The surface covered by the binder lay on a bacterial lipoyl-binding domain-containing protein, where short strands and loops set small nonpolar side chains among charged ones. The binder was a helical miniprotein of 72 residues.

Target sequence: MTTVRGCNLPEDVFYLIEKHVWAKPVDGGSVRVGMTAVAAKLSGGKLAAVTIRKKNLGQPVAQGKSVATVESSKYVGPVVSPVSGTLLRGNDKLEADPNLAVTDPYGEGWIAEIQASAWDAEKGGLATGSDGIAKYQAKLEADGISCE

Starting binder sequence: QSFQEILERSRRTGFNAGSKEFLYELRRALGLESMQDLFLYLQDHPEAFLEAARANGGNPRRTAADLRRRVQ

Structure prediction before any mutation:
């Protein structure tokens, strides 16, 4: 696990850095989405809720638009989709244990699964690999963000 | 400026427009059913939101009224 300024940032996901969200292709064309360890830090490190509206299941999502709401004691904010597509499902485990999104943000703490409509076109605007980590580090430095 | 950047900047500077209490009151004043509906609404009107919040001293009820006028 690559660590930058104390924040875990794996190389094997695609980041929409300015929104602190990640995307990872899974199963036959769908894409899992979650918040990064940076977003977990900025939310205060402990979540009270992660919510996806049931009426939004099966509905379109545009890149950059909210797919979920995260809430802590002091913060409420959107998780935006890094990709356009159809919202397939939320992670039901987060209903009982929202802090999975904090303790395992890139694994069990995934938030939404999107049937991507334009993955090949959109992934070029996302940051990944060692170059992506370097770009994220620059963002953290510019904003004065540390997970230490 | 994206909506999330506006919220992050407001929290760092002590500007109240991104606080949990302000956002919940804003949602209620706008008559929206969920926070996700609020965020989608604000994502469609980020500059109008910031301008309305600043003009009204971060008062959520006055911000909602002002925002409706700006978005019409």
């Amino acid at each position: 696990m690559t660590t930058v300024r104390g924040c875990n940032l794996p190389e094997d996901v695609f980041y929409l850095i300015e929104k602190h969200v990640w995307a990872k292709p899974v199963d036959g064309g769908s894409v899992r989405v979650g918040m990064t360890a940076v977003a977990a830090k900025l939310s205060g490190g402990k979540l009270a809720a992660v919510t996806i509206r049931k009426k939004n299941l099966g509905q379109p999502v545009a890149q950059g638009k909210s797919v979920a709401t995260v809430e802590s004691s002091k913060y409420v904010g959107p998780v935006v989709s890094p990709v356009s597509g159809t919202l397939l499902r939320g992670n039901d485990k987060l209903e009982a244990d929202p802090n999975l999104a904090v303790t395992d943000p890139y694994g069990e703490g995934w938030i939404a699964e999107i049937q991507a409509s334009a993955w090949d076109a959109e992934k070029g605007g996302l940051a990944t690999g060692s170059d992506g980590i370097a770009k994220y580090q620059a963002k953290l430095e510019a904003d004065g963000i540390s997970c230490e | 400026q994206s909506f999330q950047e506006i919220l992050e900047r407001s929290r760092r500077t002590g500007f109240n427009a991104g606080s949990k209490e302000f956002l919940y009151e804003l949602r209620r004043a706008l008559g929206l059913e969920s926070m996700q509906d609020l965020f989608l609404y604000l994502q469609d009107h980020p500059e109008a939101f910031l301008e309305a919040a600043r003009a009204n001293g971060g008062n959520p009820r006055r911000t909602a009224a002002d925002l409706r006028r700006r978005v019409q």

Every structure described here, and every gain or loss, was estimated by computation rather than measured. Each step made substitutions in the binder and was compared with the baseline, the best design up to that point.

The first step put asparagine in place of Asp37 and tyrosine in place of Gln43, both in the third helix, and was predicted to be very harmful. Asn37 lacked the charge for the salt bridge to target Arg53. Tyr43 lay against target Pro78 and Val80, abandoning glutamine's hydrogen bond to the target's Ser66 backbone. Either loss could have mattered.

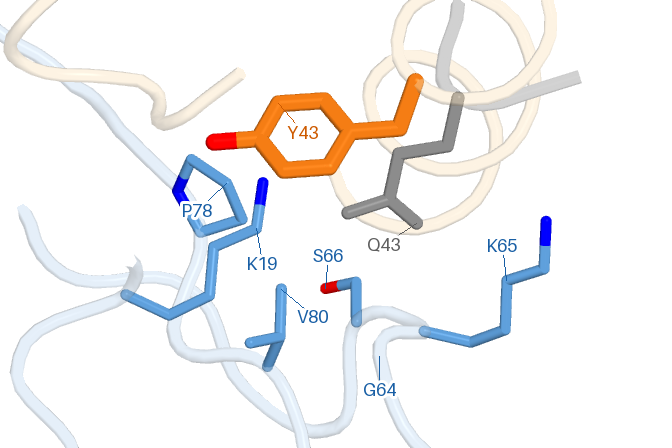
Tyrosine in place of Gln43 near target Ser66, Pro78 and Val80, with the old side chain gray, the new one orange and target residues blue. Throughout, dashed lines are the polar contacts of just the one model drawn; only those that persist from model to model count as bonds in the text.

Methionine in place of Ile6, with arginine in place of Lys20, was predicted to be helpful and became the baseline. Position 6, in the first helix, made no lasting target contact either way. Arg20, in the second, kept the salt bridge to target Glu71 and exchanged a hydrogen bond to the target's Ser72 backbone for a backbone pairing with Lys74. Arginine's broad charged tip seemed the likelier contributor, though it was not tested alone.

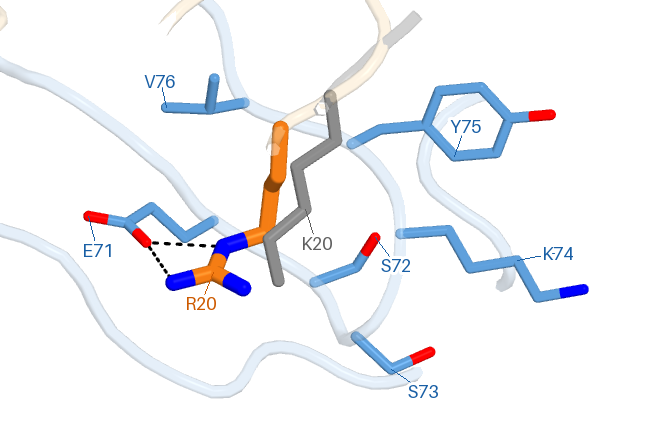
Arginine in place of Lys20 beside target Glu71, Ser72 and Lys74.

Glutamate in place of both Arg20 and Phe39 was predicted to be severely harmful. No reliable binding arrangement emerged, so the new contacts were unknown. Plausibly, one carboxylate repelled target Glu71, while the other suited the target's nonpolar Val76–Pro78 stretch poorly.

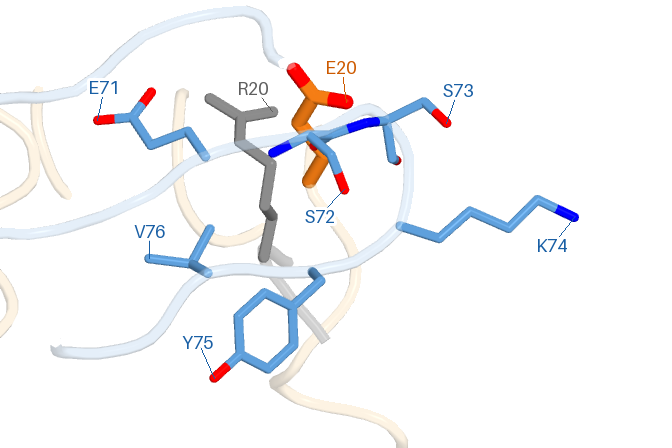
Glutamate in place of Arg20, shown with target Glu71, Lys74 and Val76.

Harm was also predicted for isoleucine in place of Ala17 together with methionine in place of Phe39. Ile17, in the loop after the first helix, only grazed target Val76. Met39 kept the ring's partners and added target Thr69, but binder Ser34 lost its hydrogen bond to target Arg53. A flexible chain may have covered this patch less well than a flat ring.

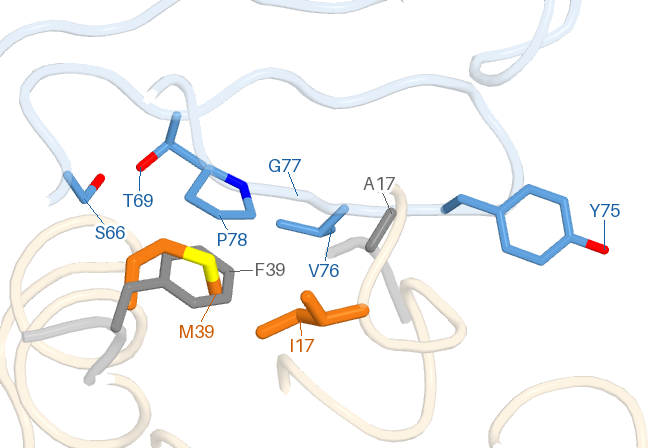
Methionine in place of Phe39 and isoleucine in place of Ala17 around target Thr69, Val76 and Pro78.

Tyrosine in place of Gly18 and isoleucine in place of Phe39 were together predicted to be very harmful. Position 18 kept its backbone hydrogen bond to target Val76. The shorter, branched Ile39 reached target Pro78 but not Val76 or Gly77, suggesting that it left the patch partly uncovered.

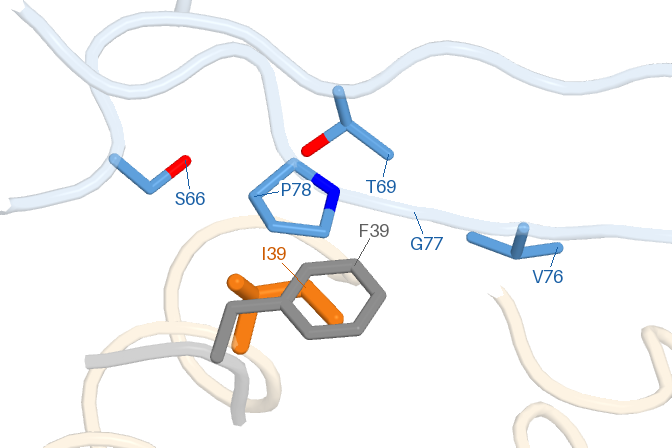
Isoleucine in place of Phe39 over target Val76, Gly77 and Pro78.

The next step, aspartate in place of Asn16 and leucine in place of Ala17, was predicted to be helpful, and both were carried forward. Asp16 still rested on target Pro78 and gained a salt bridge to Lys19. Leu17 settled against target Ser43 and Val76, where alanine had scarcely reached the surface. Leucine branches farther from the backbone than isoleucine, which may have given it a better fit.

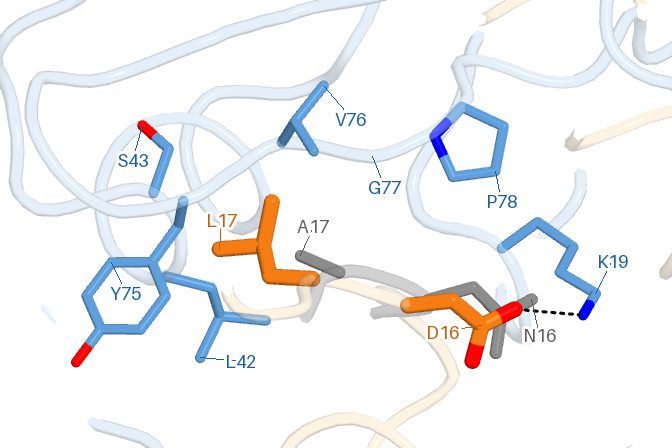
Leucine in place of Ala17 and aspartate in place of Asn16 among target Lys19, Ser43, Val76 and Pro78.

Lysine in place of Arg20, combined with valine in place of Phe39, was predicted to do substantial harm. Lys20 retained the salt bridge to target Glu71, whereas Val39 touched only target Pro78, and binder Ile23's later partner was not involved in any new contact from it. Binder Leu23 also lost hold of target Val76. The resemblance to Ile39 cast suspicion on the smaller side chain at 39.

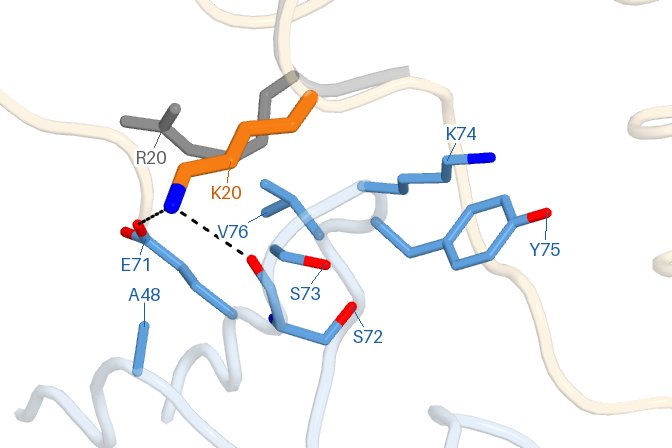
Lysine in place of Arg20 beside target Glu71, Ser72 and Lys74.

For lysine in place of Glu33 with proline in place of Leu40, the prediction was again very harmful. Reversing the charge at loop position 33 removed salt bridges to target Arg53 and Lys55. Pro40 still touched target Ser66, but proline lacks the amide hydrogen that a helix needs and may have distorted it. The binder shifted, and its Arg12, Thr13 and Phe15 lost contacts.

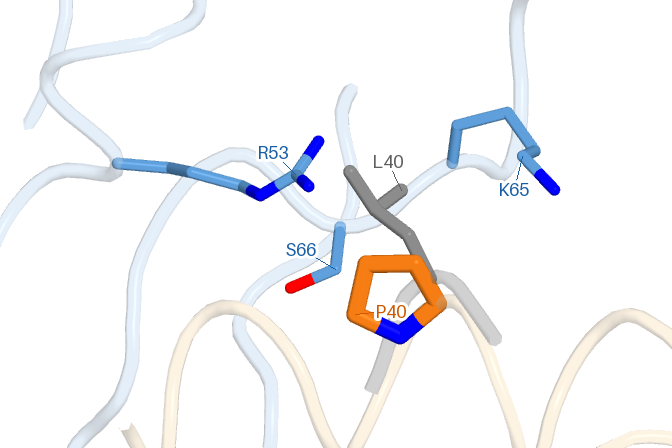
Proline in place of Leu40 near target Arg53, Lys65 and Ser66.

Leucine in place of both Phe15 and Gln36 was predicted to be harmful. Loop residue Phe15 had lain against target Ala39, Leu42 and Ser43, while Leu15 found no stable partner. Leu36 spread over more of the target but could not reproduce glutamine's hydrogen bonds to Ser66. The binder moved again, suggesting that one or both original residues helped position it.

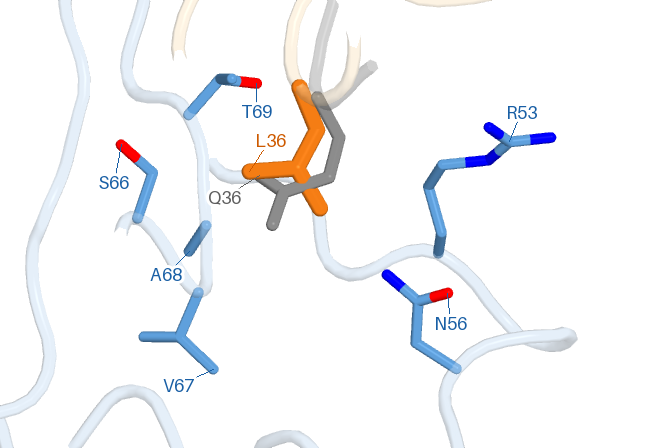
Leucine in place of Gln36 against target Arg53, Ser66, Val67 and Thr69.

Serine in place of Thr13, alongside glutamine in place of Arg20, was likewise predicted to be harmful. At the end of the first helix, Ser13 kept a backbone hydrogen bond to target His20 but, lacking a methyl group, lost touch with Ile145. Neutral Gln20 hydrogen-bonded to the target backbone, which perhaps did not repay the lost salt bridge to Glu71.

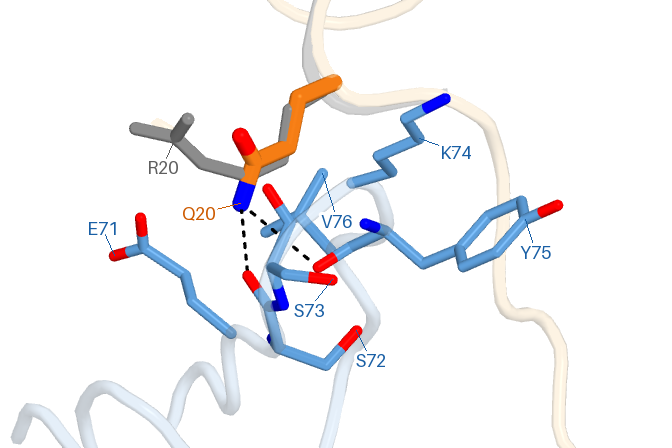
Glutamine in place of Arg20 near target Glu71, Ser72 and Tyr75.

Phenylalanine in place of Gly18 and isoleucine in place of Leu23 were predicted to be very helpful and formed the new baseline. Both positions kept their contacts with target Val76, through the backbone at 18 and through nonpolar packing at 23, in the second helix. Elsewhere, binder Thr13 gained a backbone hydrogen bond to target Lys139, and binder Met35 reached target Thr69. These modest changes did not readily explain so large a gain.

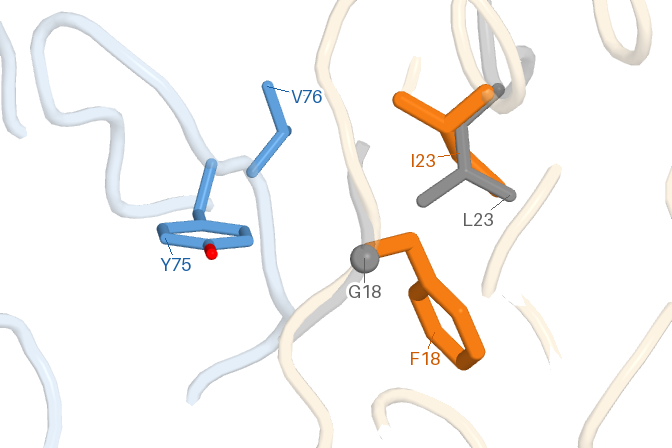
Phenylalanine in place of Gly18 and isoleucine in place of Leu23 beside target Tyr75 and Val76.

Tyrosine in place of Gly14 with tryptophan in place of Phe39 was predicted to be harmful. Both enlarged the contact surface: Tyr14 met target Glu18 and Lys139, and Trp39 added target Ser66 and a hydrogen bond to Thr69. However, binder Leu40 left target Lys65 and Ser66, and binder Thr13 lost its bond to Lys139. The added bulk may have displaced its neighbors.

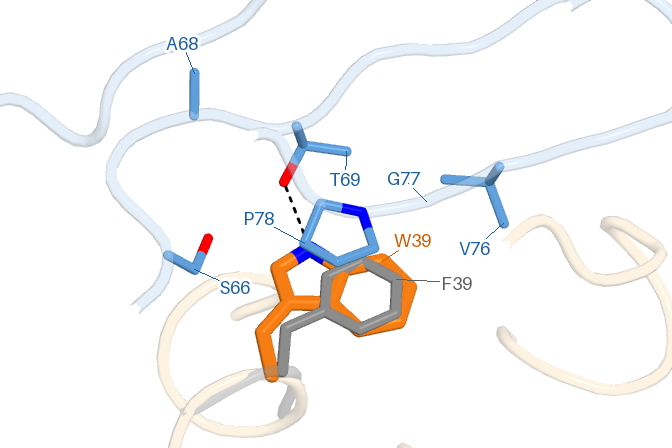
Tryptophan in place of Phe39 over target Ser66, Thr69, Val76 and Pro78.

Considerable harm was predicted when leucine stood in place of Asp16 and phenylalanine in place of Ile23. They still touched target Pro78 and Val76 respectively, but binder Tyr24 lost target Val76 and binder Thr13 lost target Leu42. Crowding by the ring was possible, as was the loss of a negative charge near target Lys19, although the baseline showed no salt bridge there.

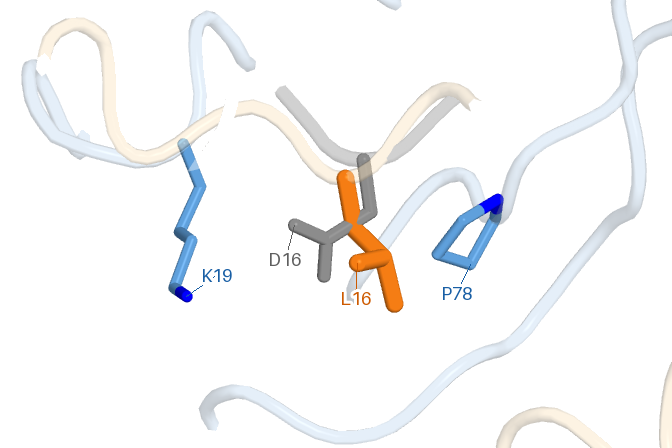
Leucine in place of Asp16 near target Lys19 and Pro78.

Methionine in place of Gln1 and isoleucine in place of Thr13 made a pair predicted to be harmful. The terminal residue formed no persistent target contact in either form. Ile13 kept threonine's contacts and also touched target Asp143, so no lost interaction explained the result.

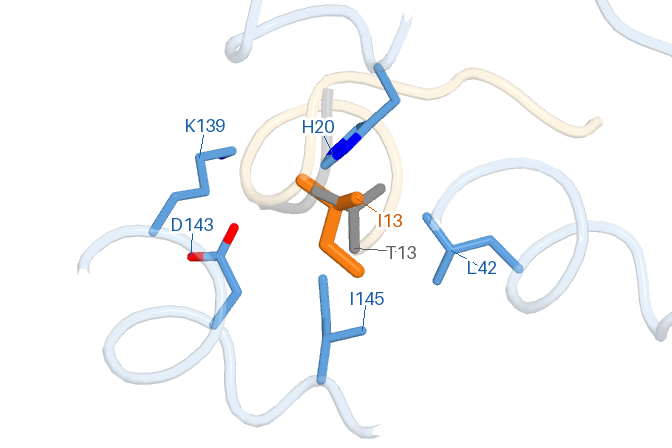
Isoleucine in place of Thr13 among target His20, Leu42, Asp143 and Ile145.

Aspartate in place of Thr13, with methionine in place of Phe18, was predicted to be strongly harmful. Asp13 lost target Ile145 and the bond to Lys139, and brought its charge close to target Asp143, where repulsion was likely. Met18 preserved the backbone bond to target Val76. Binder Asp16 regained its salt bridge to target Lys19, apparently without compensating.

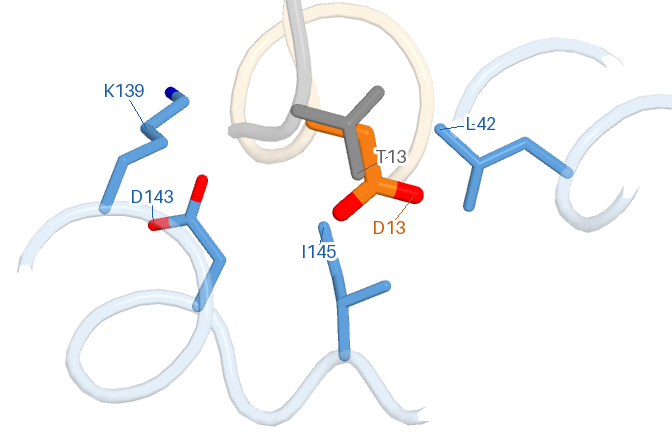
Aspartate in place of Thr13 near target Lys139, Asp143 and Ile145.

Tyrosine in place of Arg12 and arginine in place of Asp16 were predicted to be very harmful. Arg12, in the first helix, had rested on target Asp143 and hydrogen-bonded through its backbone to Lys139, whereas Tyr12 merely brushed them. Arg16 left target Pro78 and sat near Lys19, so each substitution probably worsened the match of charges.

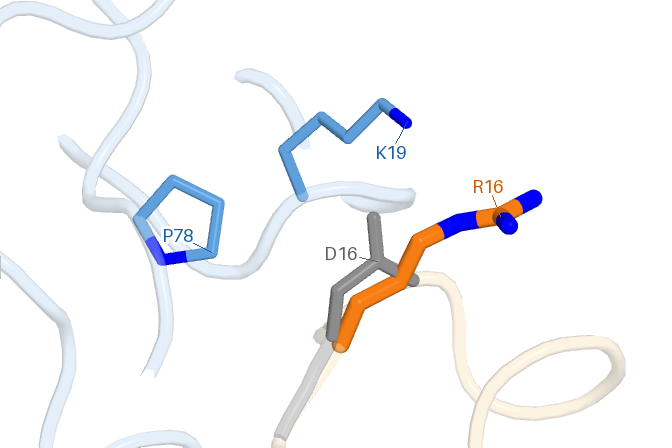
Arginine in place of Asp16 near target Lys19 and Pro78.

The best design overall, predicted to be much better than the start and modelled with a confident interface, carried Met6, Asp16, Leu17, Phe18, Arg20 and Ile23.

Final binder sequence: QSFQEMLERSRRTGFDLFSREFIYELRRALGLESMQDLFLYLQDHPEAFLEAARANGGNPRRTAADLRRRVQ

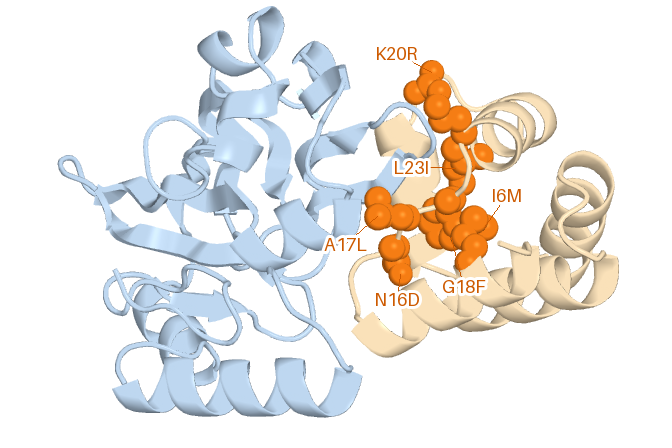
The whole final complex, with the target pale blue, the binder pale orange and side chains that differ from the start as orange spheres.

Because substitutions came in pairs, the preferences of single positions remained inferences. The predictions favored a nonpolar center around the target's Tyr75–Pro78 stretch, covered by the binder's Leu17, Ile23, Met35 and Phe39, with Phe18 pairing its backbone to Val76. Every step that replaced Phe39, whether with a smaller, larger or charged residue, was predicted to be harmful. Near target Leu42, they favored a ring at binder position 15 and threonine at 13.

Around this center, the predictions favored complementary charges on the binder: arginine at 20 for target Glu71, arginine at 12 near Asp143, aspartate at 16 near Lys19, and acids at 33 and 37 for Arg53 and Lys55. Glutamines at 36 and 43 supplied hydrogen bonds to target Ser66. The features to avoid were like charges facing each other, proline within the third helix, and extra bulk or nonpolar contact gained at the cost of existing hydrogen bonds.